Student: The target is a type II toxin-antitoxin system death-on-curing family toxin.
Its sequence: MSSRDSHRWLRHDVVLAVHEAQIAEHGGSTGVRDPGLLESALARAKHAASYTDASVLALAALYALGIIRNHPFVDGNKRTGFVLLELFLDLNGYELDASDSDCYATIVSVASGAMSDDEFTVWVTSHAILRTT
The starting binder: MRFLRRLLDRISPEDAEELKRKAKKTNNLEEFVEAIKELIESKPELQPYAALILAVLTEEKFGLEKAYEFLVEP

The predicted pose of the binder on its target:
């Protein structure tokens, strides 16, 4: 069964709002540097859901990776990407069982290339748990 | 939602408390949402992430599934 229609997907305005919130909290400049790269980044997870058997957990990882690799925002791409991953998990019944410091270290590692995209996906799938409520 | 709850720090304690008082007067989701939107309209710095504020505050009053309506594509 195609998983695209069975999952809850983030609205585009929510994605932009997450970016704004991350800048407001952590500093930097707001703005979409490249709208086409933003659309392409968000499309990665939807395409995987349409054409592969990717799990919800793998799709969540693609949300973060798409933003980090495409760098569609002026600033805050790492933080925005990771929050989108967390929201996607939450919307679909999961949460990460990892400390804020572990999450930060992991996103920095994948962004720098010290952790590969595949290793990041394994990290997400290893730390995601079903939400208890 | 844990990262989103920090957004409540963007709403002054006075405004947040006023919204909670108005919400106690009604179990009507639409009226609650309109009150939150009016507050956000009065605070331009909050407008860019209105959907997140709506989701967080709606979760507190009406539960997680209602909050998702502000986050999820139709």
Every effect on binding discussed here comes from a computed interface score, on modelled structures, and none has been measured in an experiment.

Student: Step 1 is Y68R+L71Q, two substitutions on the binder's helix 5. Tyr68 lies against the target's Arg8 and Leu91, and its side chain hydrogen-bonds to Arg131 and to the backbone of Asp90. Leu71 shares a backbone hydrogen bond with Arg11 and rests on Val14 and Leu91. What happens?

Tutor: The pair is strongly disfavored by the calculation, so the starting design remains the parent. The model doesn't place the new side chains reliably, so their contacts can't be read. A likely reason is that Arg68 brings positive charge near the target's Arg8 and Arg131 while Gln71 puts a polar group where a greasy one sat. The two effects can't be separated here.

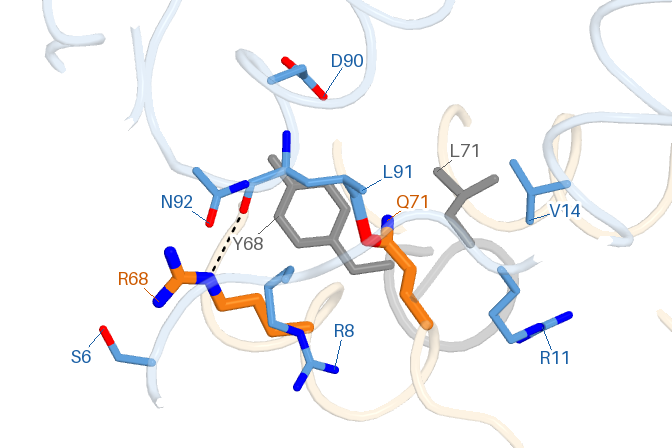
Y68R and L71Q beside the target's Arg8, Arg11, Val14, Asp90 and Leu91, with old side chains in gray, new ones in orange and target residues in blue. The close-ups each come from a single predicted structure, whose polar contacts are dashed; the text counts only contacts that most of the models share.

Student: Step 2 is R6K, on helix 1. In the parent, Arg6 forms a salt bridge with the target's Glu25. Does Lys do the same job?

Tutor: Predicted affinity hardly moves, and the parent stays. The modelled Lys6 no longer pairs with Glu25 and makes only a slight contact with Asp100. Both side chains are positive and both of these target residues are negative, which may be why the exchange costs so little.

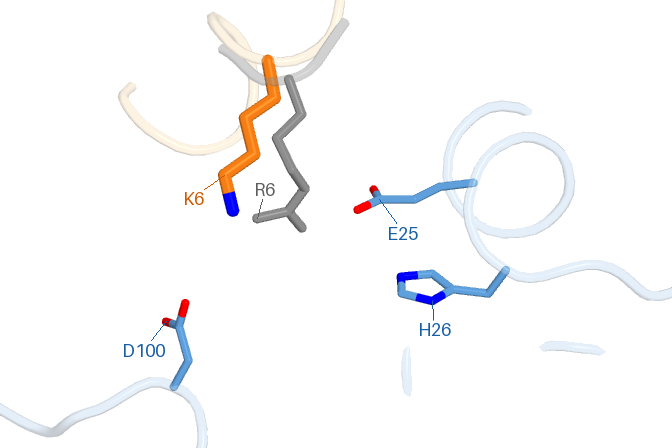
R6K near the target's Glu25 and Asp100.

Student: Step 3 is R10V+Y68L. Arg10, on helix 1, lies along the target's Glu25. Tyr68 still has the contacts described in step 1: Arg8, Leu91, Arg131 and the backbone of Asp90.

Tutor: This pair comes out ahead in the prediction and becomes the new parent. Val10 now touches the target's Ala24 as well as Glu25, while Leu68 sits on Asp90 and Leu91, without Tyr's hydrogen bonds. Elsewhere, the binder's Arg2 gains contact with Glu86 and a side-chain hydrogen bond to the backbone of Leu96, and Phe3 reaches Ala21. Leu71 loses its contact with Leu91. Val10 probably suits Ala24 because both are nonpolar, but the gain belongs to the pair, and nothing here says how to divide it.

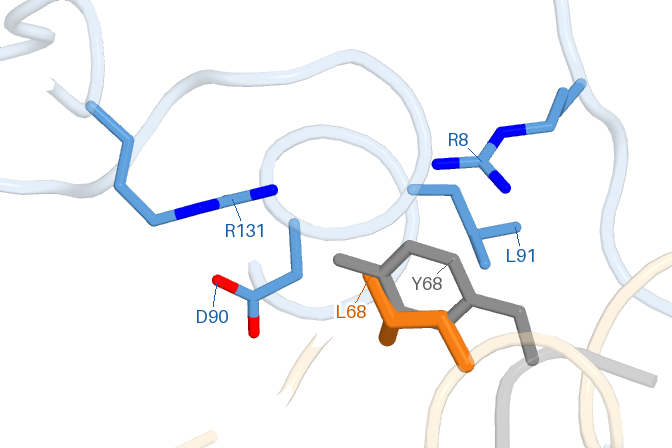
Y68L beside the target's Arg8, Asp90, Leu91 and Arg131.

Student: Step 4 is L71S, on helix 5. In the new parent, Leu71 keeps its backbone hydrogen bond with the target's Arg11 and its contact with Val14. This time position 71 changes alone.

Tutor: L71S ranks lower, so the parent is unchanged. Ser71 keeps the backbone hydrogen bond, as it can with any side chain, but trades Val14 for Leu91. The binder's Ala51 moves onto Asp13 and Val14, and Phe3 onto Glu86, while Arg2 loses its salt bridge and other contact with Glu86 and its hydrogen bond to Leu96. The simplest inference is that a small, polar side chain covers this greasy part of the target less well than Leu does.

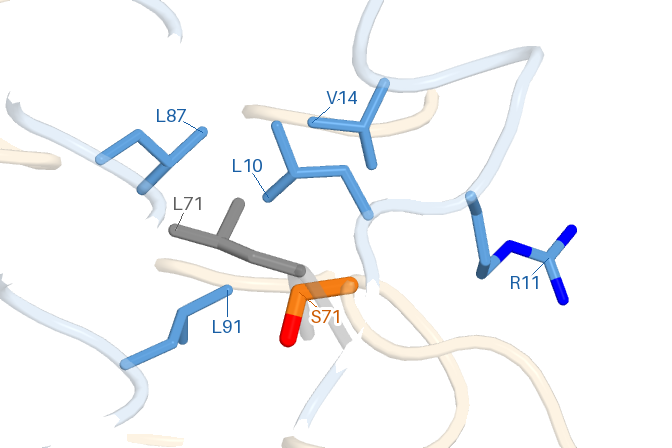
L71S near the target's Arg11, Val14 and Leu91.

Student: Step 5 is P48I, in the loop before helix 4. Pro48 makes only a light contact with the target's Ala17.

Tutor: The substitution is expected to enhance affinity, and P48I joins the parent. Ile48 lies against the target's Glu20 in the model. Ile has a longer, more flexible greasy side chain than Pro, which may let it cover more of the target's surface at this edge.

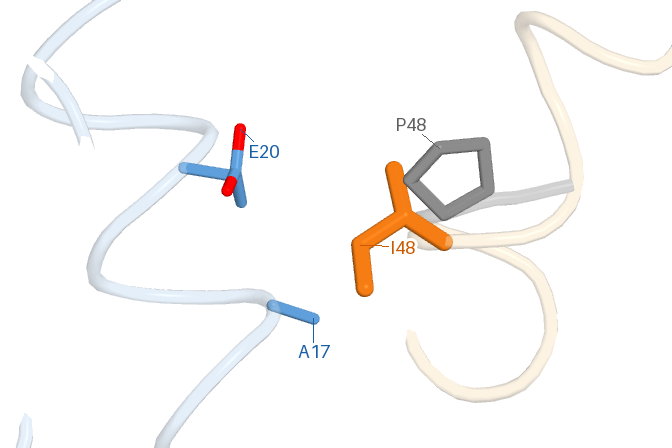
P48I beside the target's Ala17 and Glu20.

Student: Step 6 is V72A, in the loop after helix 5. Val72 touches the target's Arg8 and Leu91. What does trimming it to Ala do?

Tutor: The calculation sees no real difference, and the parent stays. Ala72 keeps Leu91 but gives up Arg8, and the binder's Glu65 loses a salt bridge with Arg131. Since neither loss shows in the ranking, those contacts probably contribute little to the prediction.

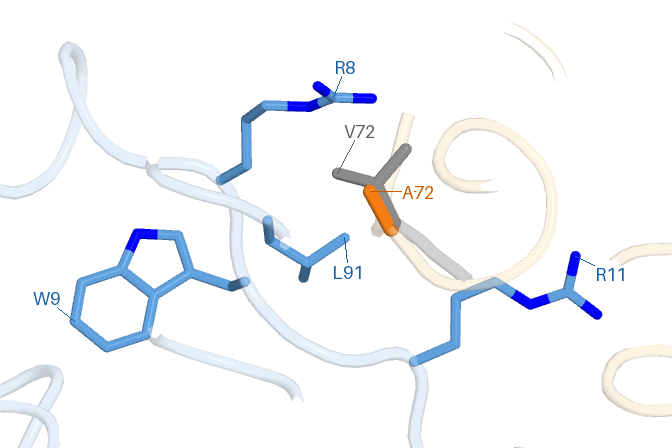
V72A near the target's Arg8 and Leu91.

Student: Step 7 is A51G, on helix 4. Ala51 grazes the target's Arg11 and Val14.

Tutor: A51G ranks level with the parent, which is kept. Gly51 has no lasting contact with the target. Around it, the binder's Met1 reaches Asp90 and Ile48 reaches Ala17, but the backbone hydrogen bond from Phe70 to Arg11 disappears. Ala's side chain is a single methyl group, so there was little to lose at this spot.

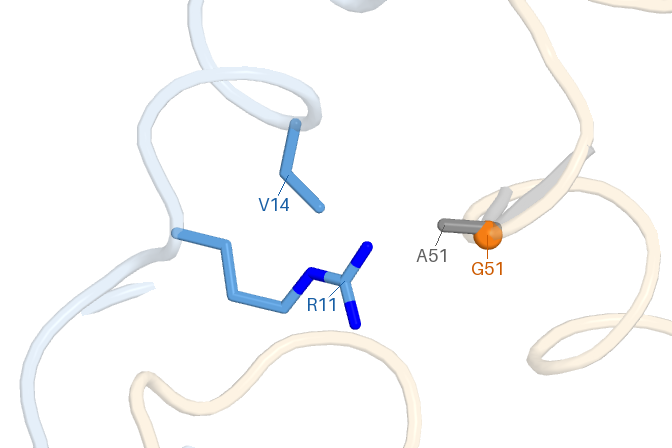
A51G beside the target's Arg11 and Val14.

Student: Step 8 is L64I, on helix 5. Leu64 rests against the target's Arg131. Does the shape of the greasy side chain matter?

Tutor: Not noticeably: predicted affinity is about the same, and the parent is retained. Ile64 still rests on Arg131. The two side chains are equally greasy and similar in size, which fits the result.

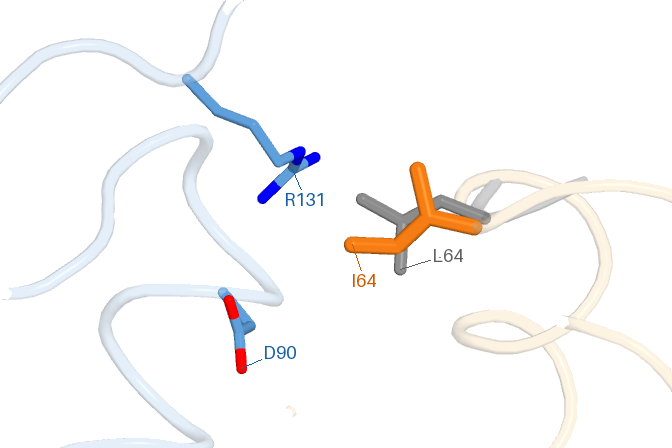
L64I near the target's Asp90 and Arg131.

Student: Step 9 is V10T, back on helix 1. The parent's Val10 touches the target's Ala24 and Glu25.

Tutor: The two are nearly tied in the prediction, so Val10 stays. Thr10 holds on to Glu25 but not Ala24. Thr is close to Val in size, which may explain why its added polarity makes so little difference.

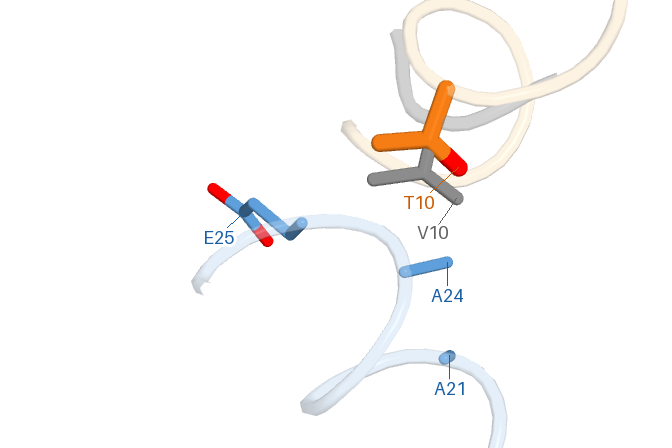
V10T beside the target's Ala24 and Glu25.

Student: Step 10 returns to helix 5 with L64M. As before, Leu64 sits on the target's Arg131.

Tutor: Again the ranking barely shifts, and the parent carries on. Met64 keeps the contact with Arg131, and the binder's Met1 gains one with Asp90. Met is another flexible, greasy side chain of similar bulk, so a near tie is unsurprising.

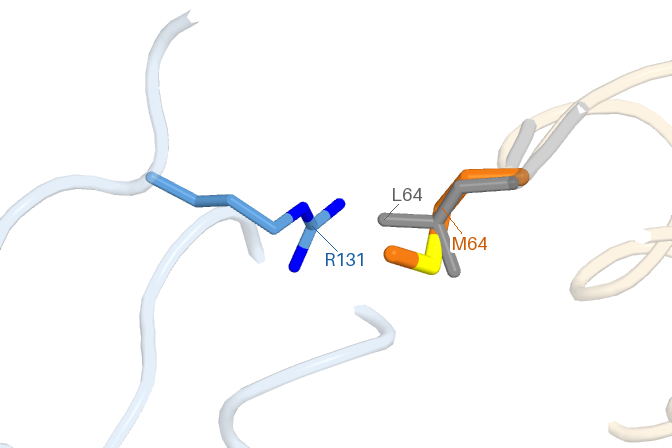
L64M near the target's Arg131.

Student: Step 11 is K25E, on helix 2. Lys25 has no lasting contact with the target, but the substitution reverses its charge.

Tutor: Expected affinity is essentially unchanged, and so is the parent. Glu25 of the binder, not to be confused with the target's own Glu25, makes no lasting contact either. A charge this far from the interface seems to have little influence.

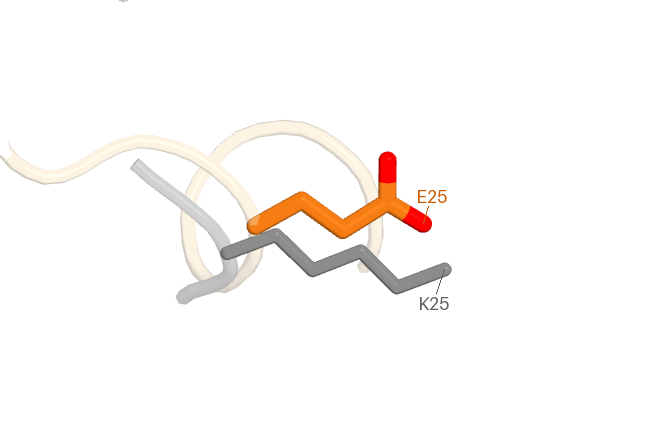
K25E on the binder's helix 2, with no target residue close enough to be drawn.

Student: Step 12 is F3Y+L64F. Phe3, on helix 1, lies against the target's Gln22 and Val83. Leu64, on helix 5, rests on Arg131.

Tutor: The pair neither helps nor hurts appreciably in the calculation, and the parent holds. Tyr3 makes a hydrogen bond and further contact with the target's Glu86, while Phe64 only skims Arg8 and Arg131. The binder's Leu7 picks up Val83 and Leu71 picks up Leu91. Against that, Arg2 loses its salt bridges with Glu86 and Asp100 and its hydrogen bond to the backbone of Ala98. Gains and losses may cancel, but with two substitutions made together, neither can be judged alone.

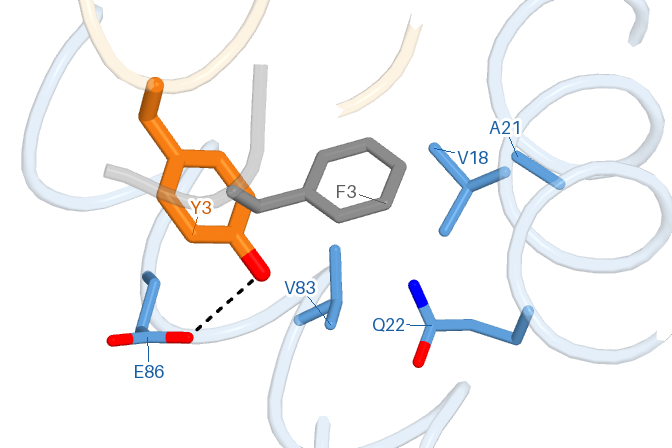
F3Y near the target's Gln22, Val83 and Glu86.

Student: Step 13 is L64V. This shortens the same Leu64 that rests on the target's Arg131.

Tutor: It makes no clear difference to the prediction, and Leu64 remains in the parent. Val64 still touches Arg131. Elsewhere, the binder's Met1 reaches Asp90, Phe3 reaches Leu87 and Ile48 reaches Ala17. Position 64 appears to accept greasy side chains of several shapes.

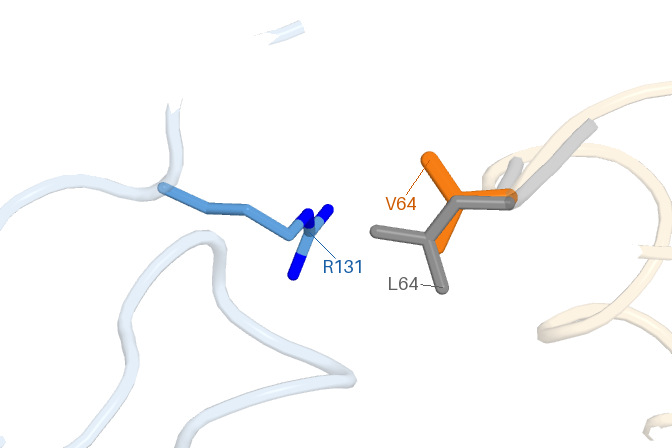
L64V beside the target's Arg131.

Student: Step 14 is V10I. Val10 touches the target's Ala24 and Glu25, and Ile adds one carbon.

Tutor: The substitution ranks alongside the parent, which doesn't change. Ile10 touches the same two residues. The extra carbon brings no new contact, which agrees with the flat result.

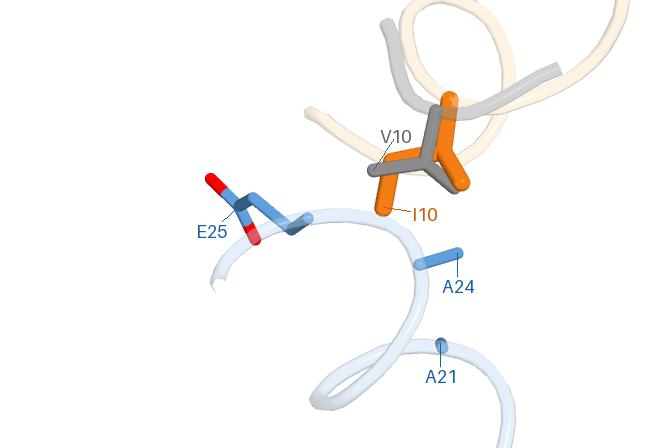
V10I near the target's Ala24 and Glu25.

Student: Step 15 is L68G, on helix 5. Leu68 lies on the target's Asp90 and Leu91, and Gly would remove the side chain altogether.

Tutor: L68G is favored by the calculation and enters the parent. That may seem odd, since Gly68 has only faint contact with Arg8 and Leu91, and the binder's Glu65 loses its salt bridge with Arg131. The visible gains are on helix 1, where Phe3 now touches the target's Phe82 and Cys103 and its backbone hydrogen-bonds to Glu86. Perhaps losing bulk at 68 lets the binder settle better there, but the contacts don't prove it.

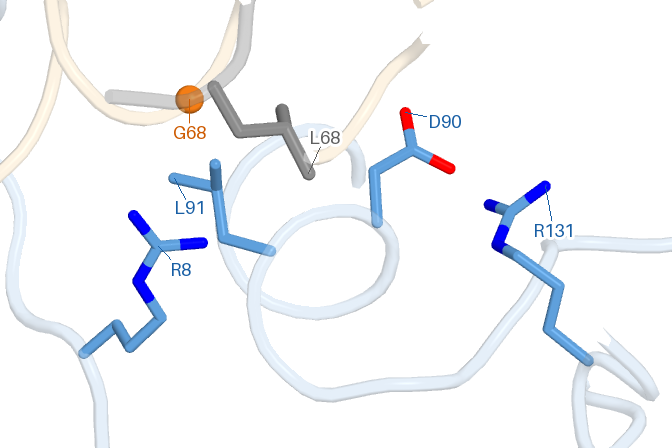
L68G beside the target's Arg8, Asp90, Leu91 and Arg131.

Student: Step 16 is V72I, in the loop after helix 5. Val72 touches the target's Arg8 and Leu91.

Tutor: Predicted affinity stays about where it was, and so does the parent. Ile72 touches the same two residues. One more carbon on an already greasy side chain seems to add nothing that counts.

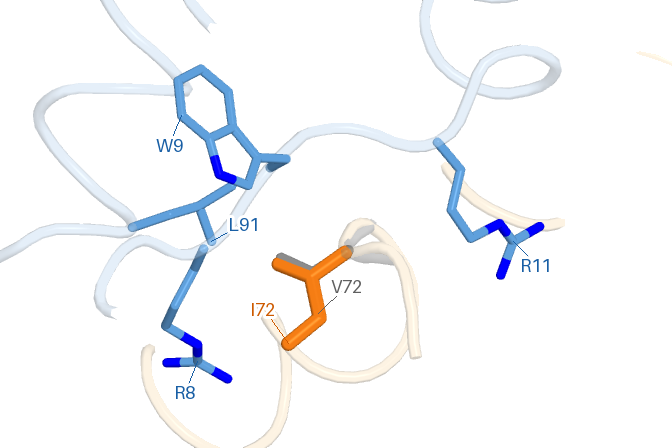
V72I near the target's Arg8 and Leu91.

Student: Step 17 is R2E, on helix 1. Arg2 forms salt bridges with the target's Glu86 and Asp100, and its side chain hydrogen-bonds to the backbone of Ala98.

Tutor: R2E is expected to reduce affinity severely, and the parent is kept. Glu2 has no lasting contact with the target. The binder's Phe3 shifts too, gaining Val18 and Ala21 but losing Phe82 and both its contact and its backbone hydrogen bond with Glu86. The likely reason is charge: a negative side chain now faces two negative target residues.

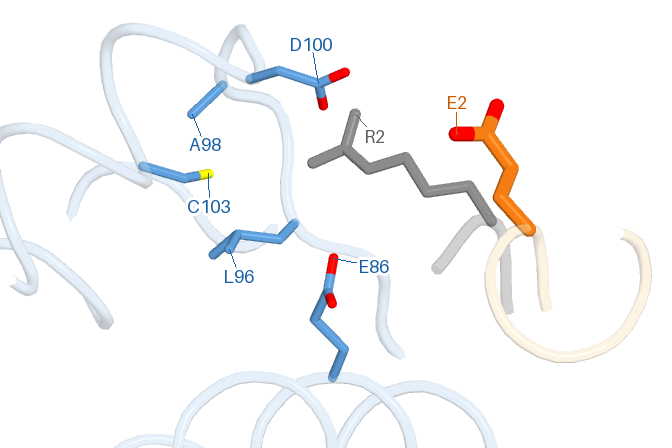
R2E beside the target's Glu86, Ala98 and Asp100.

Student: Which design ends up best, then?

Tutor: The parent from step 15, which carries R10V, P48I and Y68G relative to the start. It ranks far higher than the starting design, and its modelled interface is confident.
The best design: MRFLRRLLDVISPEDAEELKRKAKKTNNLEEFVEAIKELIESKPELQIYAALILAVLTEEKFGLEKAGEFLVEP

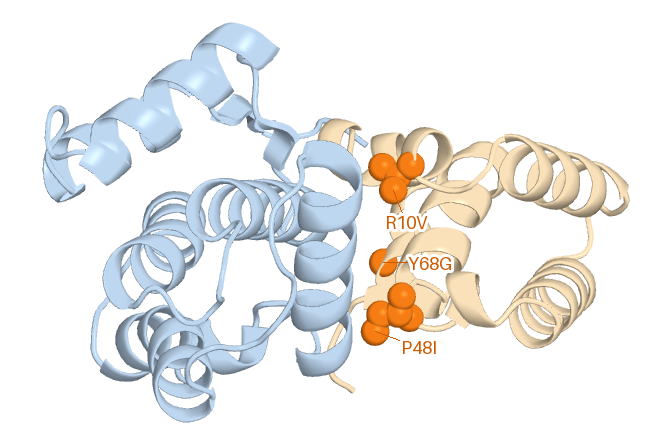
The whole final complex, with the target in pale blue, the binder in pale orange, and the side chains that differ from the start as orange spheres.

Student: What does this target want from a binder?

Tutor: The predictions favor a positive charge on helix 1, facing the target's acidic Glu25, Glu86 and Asp100. Position 2 is the clearest case: keep Arg and avoid Glu. At position 6, Arg and Lys do about equally well.

Student: And the greasy positions?

Tutor: Phe3 sits among the target's Phe82, Val83, Glu86 and Cys103, so a large aromatic side chain looks suitable. Tyr was tried only together with L64F, without a clear change. Position 71 favors Leu, which covers Val14 and Leu91. Ser ranks lower by itself, and Gln appeared only in the poor pair with Y68R. At 48, Ile is preferred to Pro.

Student: Where is there freedom?

Tutor: Position 10 takes Val, Thr or Ile about equally; Val replaced Arg in a favorable pair, so its own share is unknown. Position 64 accepts Leu, Ile, Met or Val, and 72 accepts Val, Ala or Ile. At 68, Gly is favored over Leu, so filling that spot isn't necessary. Arg there is best avoided, though that warning rests on a double substitution.

Student: Does anything untested matter?

Tutor: Probably. Tyr49 and Leu52 cover the target's Ala17, Val18, Glu20 and Ala21, while Glu73 pairs with Lys46 and shares a backbone hydrogen bond with Trp9. No step changes them, so keeping them is a cautious choice based on contacts alone.